# Shaping a nanobody against glycine cleavage system H protein

A lone tyrosine sits among the acidic and hydrophobic side chains of a strand-rich site on our target, the glycine cleavage system H protein of *Phenylobacterium zucineum*. All structures and binding outcomes here are computed predictions, untested by experiment.

Target sequence: MRFTKDHEWVALDGDVATIGITAHAAEQLGDVVFVEVPEVGRQVKAGDAFAVVESVKAASDVYAPVTGEVVEANEALSGAPETVNAEPEAGGWFAKVRVADPAELDGLMDKAAYDAFVANS

Starting nanobody: QVQLQESGGGLVQAGGSLRLSCTYSGQTSYINPVGWFRQAPGKERETVATIRRIRGSTQYADAVKGRFTISRDNAKDTVYLEMNSLKPEDTAVYYCASLRNNLGRLTPENWGQGTQVTVSS

Backbone model:
Amino acid sequence: MRFTKDHEWVALDGDVATIGITAHAAEQLGDVVFVEVPEVGRQVKAGDAFAVVESVKAASDVYAPVTGEVVEANEALSGAPETVNAEPEAGGWFAKVRVADPAELDGLMDKAAYDAFVANS
Amino acid sequence: QVQLQESGGGLVQAGGSLRLSCTYSGQTSYINPVGWFRQAPGKERETVATIRRIRGSTQYADAVKGRFTISRDNAKDTVYLEMNSLKPEDTAVYYCASLRNNLGRLTPENWGQGTQVTVSS
């Protein structure tokens, strides 16, 4: 699992990356009340805002960690946005992207680097 | 990458009104939050108003509350700033910017070129 400075996580299985927000981000947001996931078929570039999460306290964009095509989106979050709080790094995933360039993941943090990044923030 | 262009500035008497436009283009129909900022001579650039894509929520600087209204028309890829009851203190170059929104923290990412607003006594 890889991590971004914008608190997204990425789990690669073959050439398909599953993407969500970290437990830290979900905790900082508080009670999530709204999620907008990307449309399947959308082409995204690394760094694009491609989803939105909103809590009672704040809203956040979710930025694509990788370049590729959205092949699946977690539409259940529209009806059950609290899943992001309950299972941020599991059932609370936002989208799956078929990765155009797997080398983009080499620039992302591993768990230890991300935990250090969060601790020093 | 979003590109932004302001228009609608000019000279107006105190108590008058202007509407500024910020037309945006570039990457996808999915746009980050947008803000209006202003910079008077010899002063730092300051936030005037922000608007988010989702739910259209807005925030205003205290100095402009009740007088200025930020709005967006996604069909025209445009964000507006309606400025009413203008005061000489509102004289500044007005800029629009796209914002990154990470856990509620809004930071400017791409700036327009600015449009001059001059309010005479």

Numbering runs sequentially along each chain. Target residues are always marked as such; all others belong to the nanobody, whose binding loops are CDR1, CDR2 and CDR3. Each candidate is compared with the parent sequence, the best design so far.

## Asn101Leu + Arg105Glu

Problem: Does Asn101Leu + Arg105Glu leave predicted binding intact?

Solution: Yes, and improves it, so this candidate becomes the parent sequence. In CDR3, Asn101 hydrogen-bonds to the backbone of target Ala59. Leucine instead rests against target Ala59 and Ser60, keeping backbone bonds to target Asp61 and Tyr63. Position 105 makes no lasting contact either way. Elsewhere, Arg52 gains a salt bridge to target Glu54. Added nonpolar contact may help, but neither mutation is tested alone.

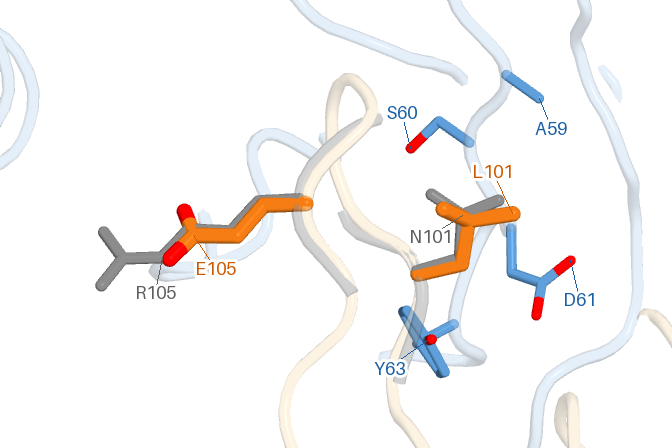
Asn101Leu + Arg105Glu, with old side chains gray, new ones orange, and target Ala59, Ser60, Asp61 and Tyr63 blue. Throughout, dashed lines are the polar contacts of just the one model drawn; the discussion ignores those that don't recur across predictions.

## Leu103Thr

Problem: Characterise the binding outcome of Leu103Thr.

Solution: Predicted binding is impaired, and leucine stays. Leu103 in CDR3 nestles against target His7, Ala25, Gln28 and Leu29. Threonine adds a backbone bond to target Ala59 but loses that packing, while neighbouring Asn102 lets go of target Asp6 and Ser60. Threonine is probably too short and polar for this patch.

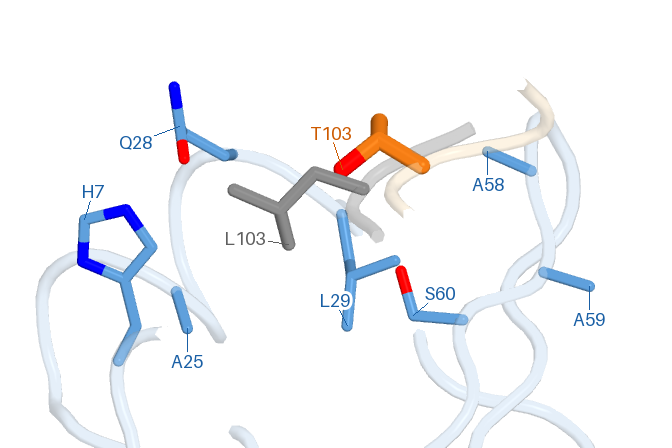
Leu103Thr beside target His7, Ala25, Gln28 and Leu29.

## Leu101Asp

Problem: What does Leu101Asp do to affinity for the target?

Solution: It reduces predicted affinity and is dropped. Aspartate keeps the backbone bonds but gives up contact with target Ala59 and brings a negative charge close to target Asp61, where repulsion is likely. The salt bridge from Arg52 to target Glu54 also disappears.

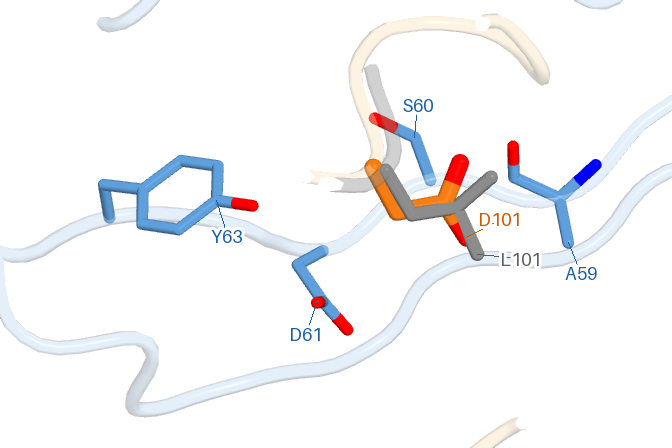
Leu101Asp beside target Ala59, Ser60, Asp61 and Tyr63.

## Leu99Ser

Problem: Is Leu99Ser harmful or helpful to the complex?

Solution: Harmful, by prediction, so the parent sequence stands. Leu99 in CDR3 only grazes target Tyr63, and serine makes no stable contact. So small a difference does not readily explain the result.

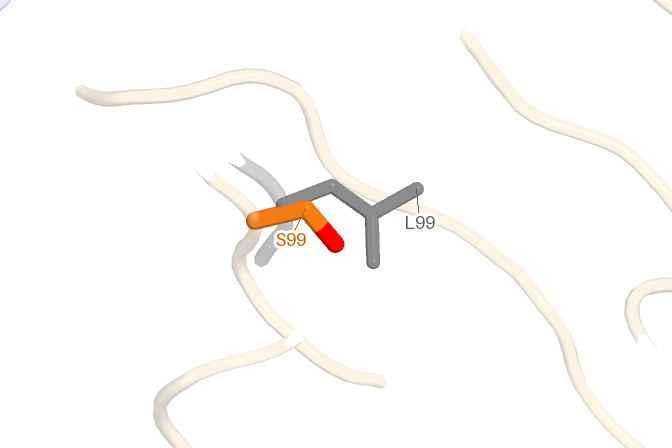
Leu99Ser, with no target residue near enough to draw.

## Ile31Ala + Gly56Ser + Asn102Ile

Problem: Does binding survive Ile31Ala + Gly56Ser + Asn102Ile?

Solution: Yes, it is predicted to improve, and all three mutations carry forward. Position 102 in CDR3 trades hydrogen bonds to target Asp6 and Ser60 for packing that spans target Asp6 and Tyr63, whose ring suits a hydrophobic neighbour. Ala31 in CDR1 newly touches target Ala49, while position 56 in CDR2 stays out of contact. The credit belongs to the set.

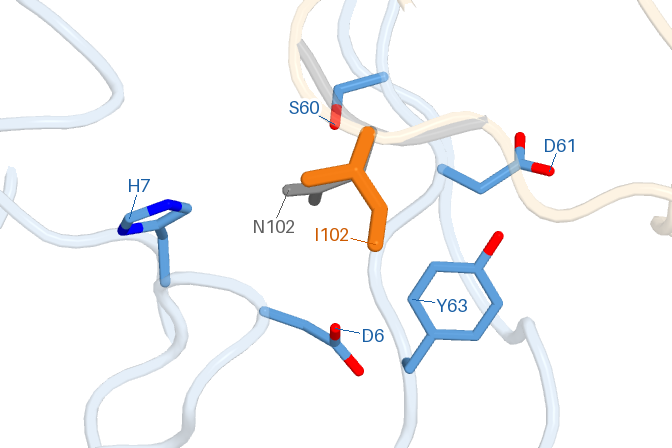
Asn102Ile beside target Asp6, Ser60 and Tyr63.

## Pro33Val

Problem: Describe the binding outcome of Pro33Val.

Solution: Modelled binding improves, giving a new parent sequence. Both proline and valine merely brush target Asp61, so the gain seems indirect. Elsewhere in CDR1, Asn32 now hydrogen-bonds to target Asp61 and Thr28 meets target Lys45, although Arg55 in CDR2 loses some packing. Removing proline's rigid ring may let CDR1 settle differently.

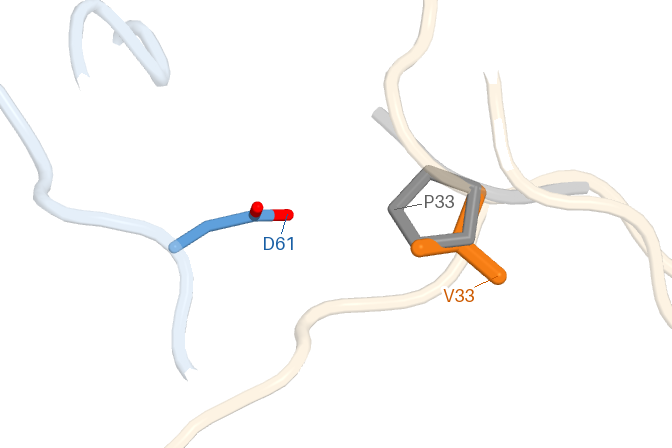
Pro33Val beside target Asp61.

## Ser29Gly + Gly104Ser

Problem: A basic question: what does Ser29Gly + Gly104Ser do to affinity?

Solution: It leaves predicted affinity about the same and is not adopted. Ser29 in CDR1 skims the surface, whereas glycine makes a backbone bond to target Asp48. Ser104 in CDR3 keeps glycine's backbone bond to target Ala59 and adds one from its side chain. These bonds may only repay the cost of displacing water.

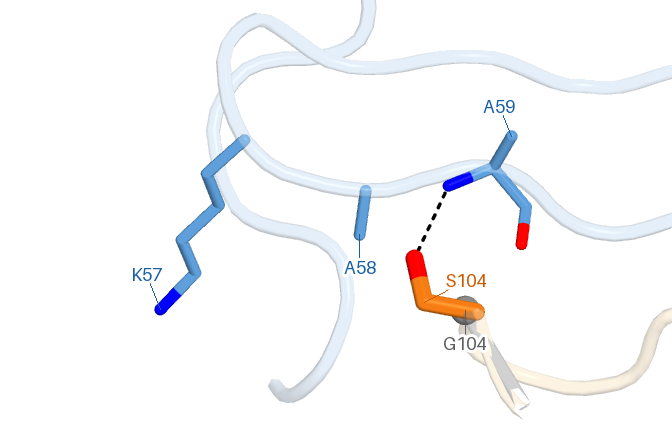
Gly104Ser beside target Lys57, Ala58 and Ala59.

## Val33Pro + Leu101Asn + Ile102Asn

Problem: Does Val33Pro + Leu101Asn + Ile102Asn harm or help the complex?

Solution: It is predicted to be very harmful and is discarded. Restoring these starting residues swaps CDR3 packing against target Ala59, Ser60 and Tyr63 for hydrogen bonds to the target backbone. Position 33 remains marginal, but Asn32 loses its bond to target Asp61. This agrees with the earlier gains without separating their causes.

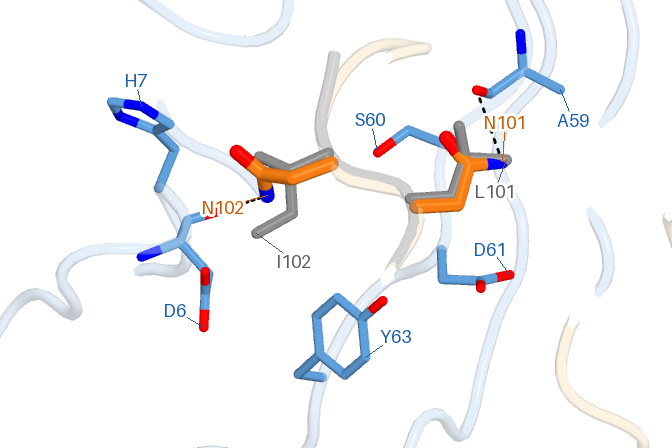
Leu101Asn + Ile102Asn beside target Asp6, Ala59, Ser60 and Tyr63.

## Arg52Val + Arg53Thr + Arg55Phe

Problem: Does Arg52Val + Arg53Thr + Arg55Phe leave binding intact?

Solution: No, it severely impairs predicted binding, so the arginines stay. In CDR2, Arg52 and Arg55 pair with target Glu54, and Arg53 with target Glu36. All these salt bridges vanish. Phe55 lies against target Phe34, Val52, Glu54 and Ala59, but that apparently cannot replace charge pairing.

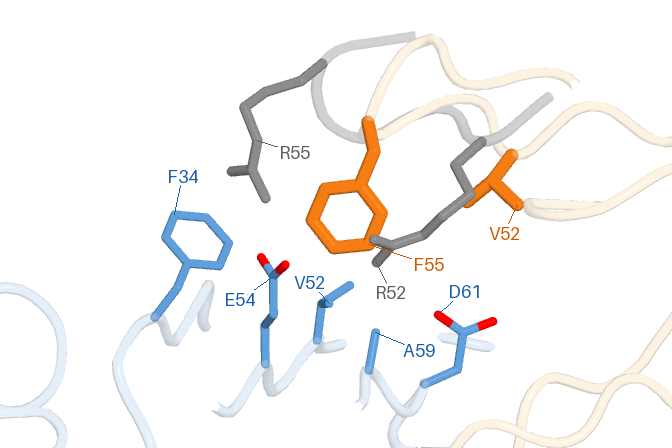
Arg52Val + Arg55Phe beside target Phe34, Val52, Glu54 and Ala59.

## Ser29Thr

Problem: Characterise the effect of Ser29Thr on binding.

Solution: Predicted binding is essentially unchanged, and serine is retained. Threonine loses serine's faint touches on target Arg42, Asp48 and Ala49, while Gln27 replaces Thr28 against target Lys45. Position 29 appears to contribute little.

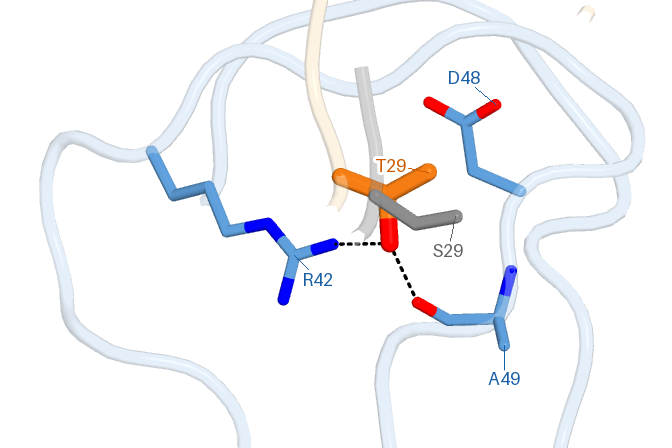
Ser29Thr beside target Arg42, Asp48 and Ala49.

## Arg52His + Ile54His + Arg55Lys

Problem: What happens to affinity with Arg52His + Ile54His + Arg55Lys?

Solution: Computed affinity falls sharply, and the parent sequence stands. Both bridges to target Glu54 go: His52 bonds to target Asp61 instead, and Lys55, though positive, finds no steady partner. Ile54 covers target Phe34 and Val52, whereas histidine reaches only the former. Lost charge pairing and poorer hydrophobic cover may both matter.

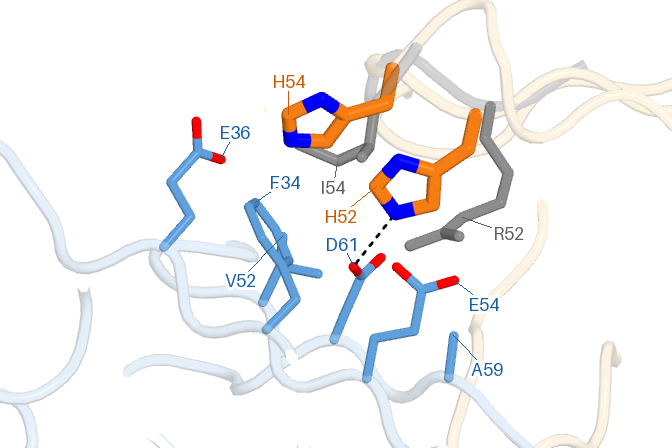
Arg52His + Ile54His beside target Phe34, Val52, Glu54 and Asp61.

## Gly104Asp

Problem: Is Gly104Asp harmful or helpful to the complex?

Solution: Neither; the prediction is roughly neutral, and glycine stays. Aspartate preserves the backbone bond to target Ala59, adds a side-chain bond there and touches target Ala58. As with serine, extra contacts bring no clear benefit.

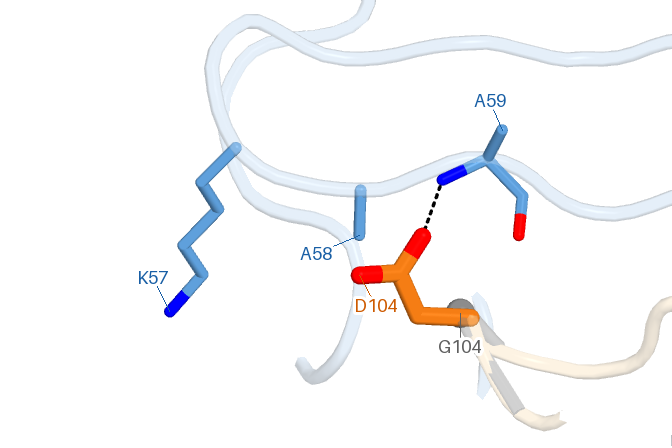
Gly104Asp beside target Lys57, Ala58 and Ala59.

## Arg55Pro + Leu101Asn + Ile102Asn

Problem: Does binding hold up under Arg55Pro + Leu101Asn + Ile102Asn?

Solution: No, it is predicted to weaken greatly, and the candidate is dropped. Pro55 touches target Glu54 but cannot pair with its charge, and Arg52 loses its bridge too. The asparagines give up packing against target Ala59, Ser60 and Tyr63. Either loop, or both, could be responsible.

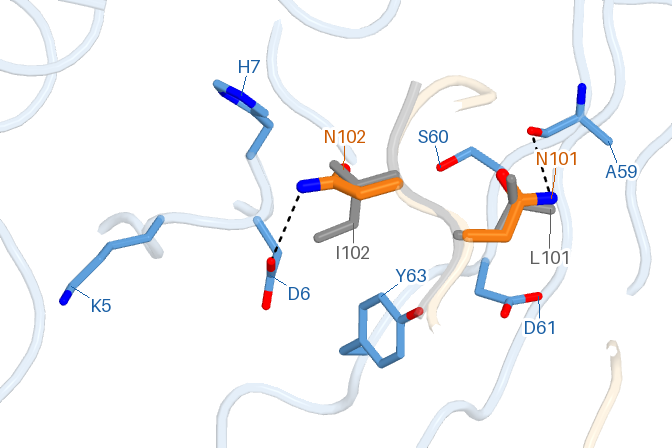
Leu101Asn + Ile102Asn beside target Asp6, Ala59, Ser60 and Tyr63.

## Arg52Phe + Ile54Val

Problem: Describe the binding outcome of Arg52Phe + Ile54Val.

Solution: Modelled binding is impaired, so neither mutation is kept. Phe52 forfeits the bridge to target Glu54 and finds no substitute. Val54, though smaller than isoleucine, still meets target Phe34 and Val52. The lost bridge is the likelier cause, but it is not isolated.

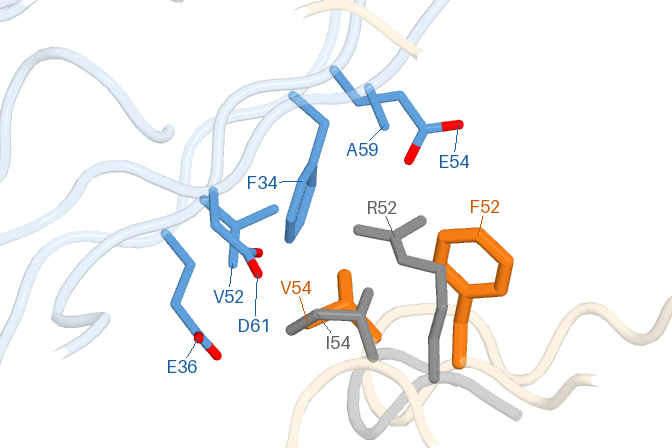
Arg52Phe + Ile54Val beside target Phe34, Val52 and Glu54.

## Arg100Trp

Problem: What does Arg100Trp do to affinity?

Solution: It greatly reduces expected affinity, and arginine remains. Arg100 in CDR3 bridges to target Asp6 and leans on target Tyr63, despite the nearby positive charge of target Lys5. The candidate cannot be placed reliably on the target, so its contacts are unknown. A bulky, neutral ring presumably cannot stand in for the charge pair.

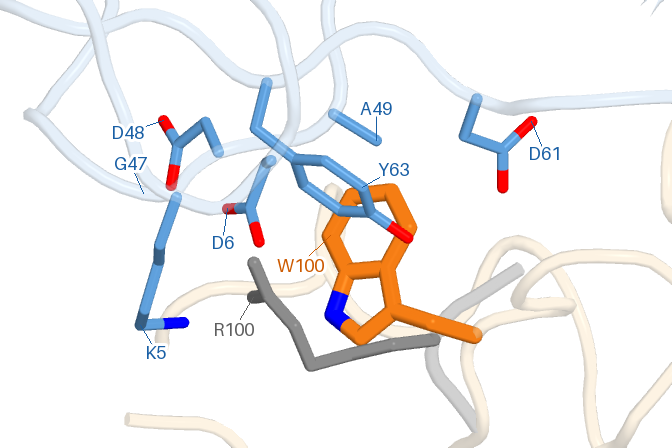
Arg100Trp, laid onto the parent's pose, beside target Lys5, Asp6 and Tyr63.

## Thr28Trp + Asn32Val + Leu101Asn

Problem: Is Thr28Trp + Asn32Val + Leu101Asn harmful or helpful?

Solution: Very harmful to the modelled complex, so the parent sequence stands. Thr28 and Asn32 hydrogen-bond to target Asp48 and Asp61 respectively, while their hydrophobic replacements make no lasting contact. Asn101 again loses leucine's packing, and Arg53 parts from target Glu36. With losses in every loop, no single mutation takes the blame.

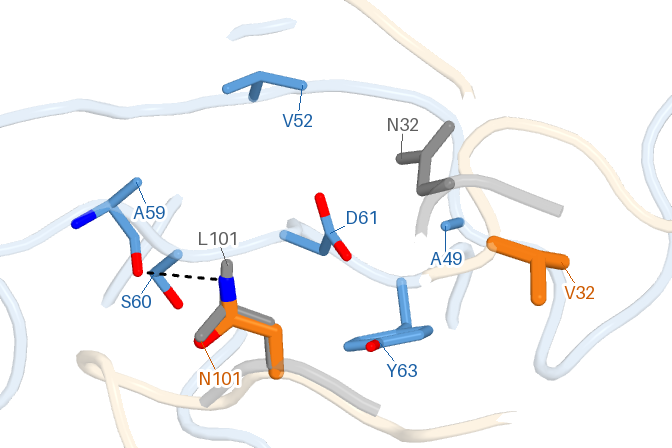
Asn32Val + Leu101Asn beside target Ala59, Ser60 and Asp61.

## Arg53Asn + Leu101Phe

Problem: Does Arg53Asn + Leu101Phe leave binding intact?

Solution: No, predicted binding is far poorer, and both mutations are discarded. Short, neutral Asn53 loses the bridge to target Glu36. Phe101 keeps the backbone bonds and contact with target Ala59, but shifts its other packing from target Ser60 to target Asp61. Lost charge, added bulk or both may be the cause.

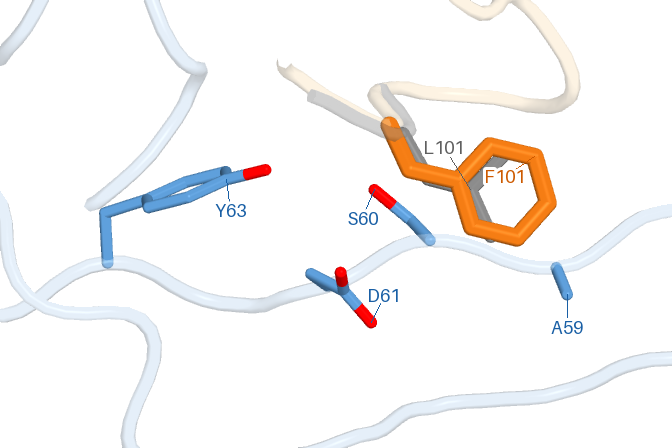
Leu101Phe beside target Ala59, Ser60, Asp61 and Tyr63.

## Arg100Lys + Gly104Pro

Problem: Characterise the binding outcome of Arg100Lys + Gly104Pro.

Solution: Predicted binding is severely impaired, and the candidate is dropped. No trustworthy arrangement of the complex emerges, so explanations are tentative. Lysine may not reproduce arginine's fit against target Asp6 and Tyr63. Proline stiffens the backbone and lacks an amide hydrogen, which could disrupt the bond from position 104 to target Ala59.

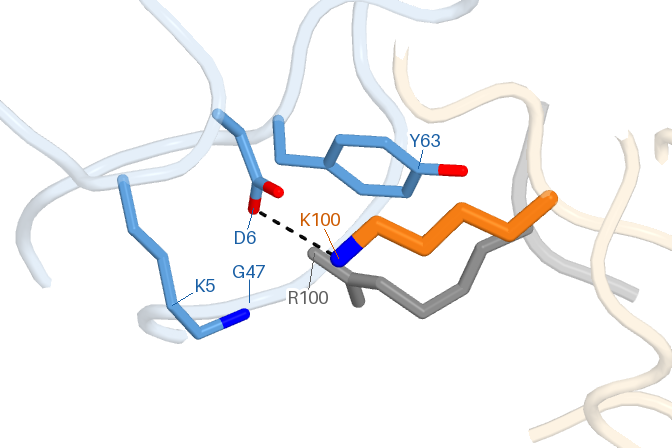
Arg100Lys beside target Lys5, Asp6, Gly47 and Tyr63.

## The resulting design

The best design is the Pro33Val candidate, which carries Ile31Ala + Pro33Val + Gly56Ser + Asn101Leu + Asn102Ile + Arg105Glu. It is predicted to bind far better than the starting nanobody, with a confidently modelled interface.

Final sequence: QVQLQESGGGLVQAGGSLRLSCTYSGQTSYANVVGWFRQAPGKERETVATIRRIRSSTQYADAVKGRFTISRDNAKDTVYLEMNSLKPEDTAVYYCASLRLILGELTPENWGQGTQVTVSS

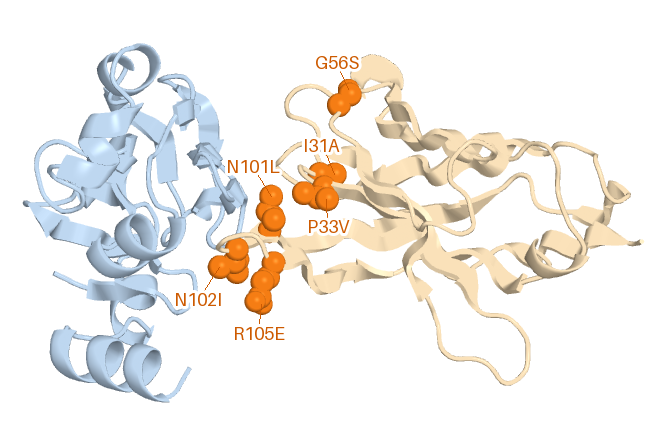
The final complex, with the target pale blue, the nanobody pale orange and side chains that differ from the start as orange spheres.

## What this target wants from a binder

In CDR3, the predictions favor arginine at 100, against target Asp6 and Tyr63, followed by a hydrophobic run. Leu101 covers target Ala59 and Ser60, Ile102 meets target Asp6 and Tyr63, and Leu103 fits against target His7, Ala25, Gln28 and Leu29. Backbone hydrogen bonds fasten this stretch to the target strand from Ala59 to Tyr63.

In CDR2, they favor arginines at 52, 53 and 55 facing target Glu54 and Glu36, with an aliphatic residue at 54 over target Phe34 and Val52. In CDR1, they favor valine over proline at 33, with polar Thr28 and Asn32 reaching target Asp48 and Asp61. Position 29 tolerates glycine or threonine, and 104 serine or aspartate, without clear gain.

The predictions argue against a negative charge at 101, small polar residues at 99 or 103, and tryptophan at 100. Combinations that remove CDR2 arginines, restore Asn101 or pair Lys100 with Pro104 also fare poorly.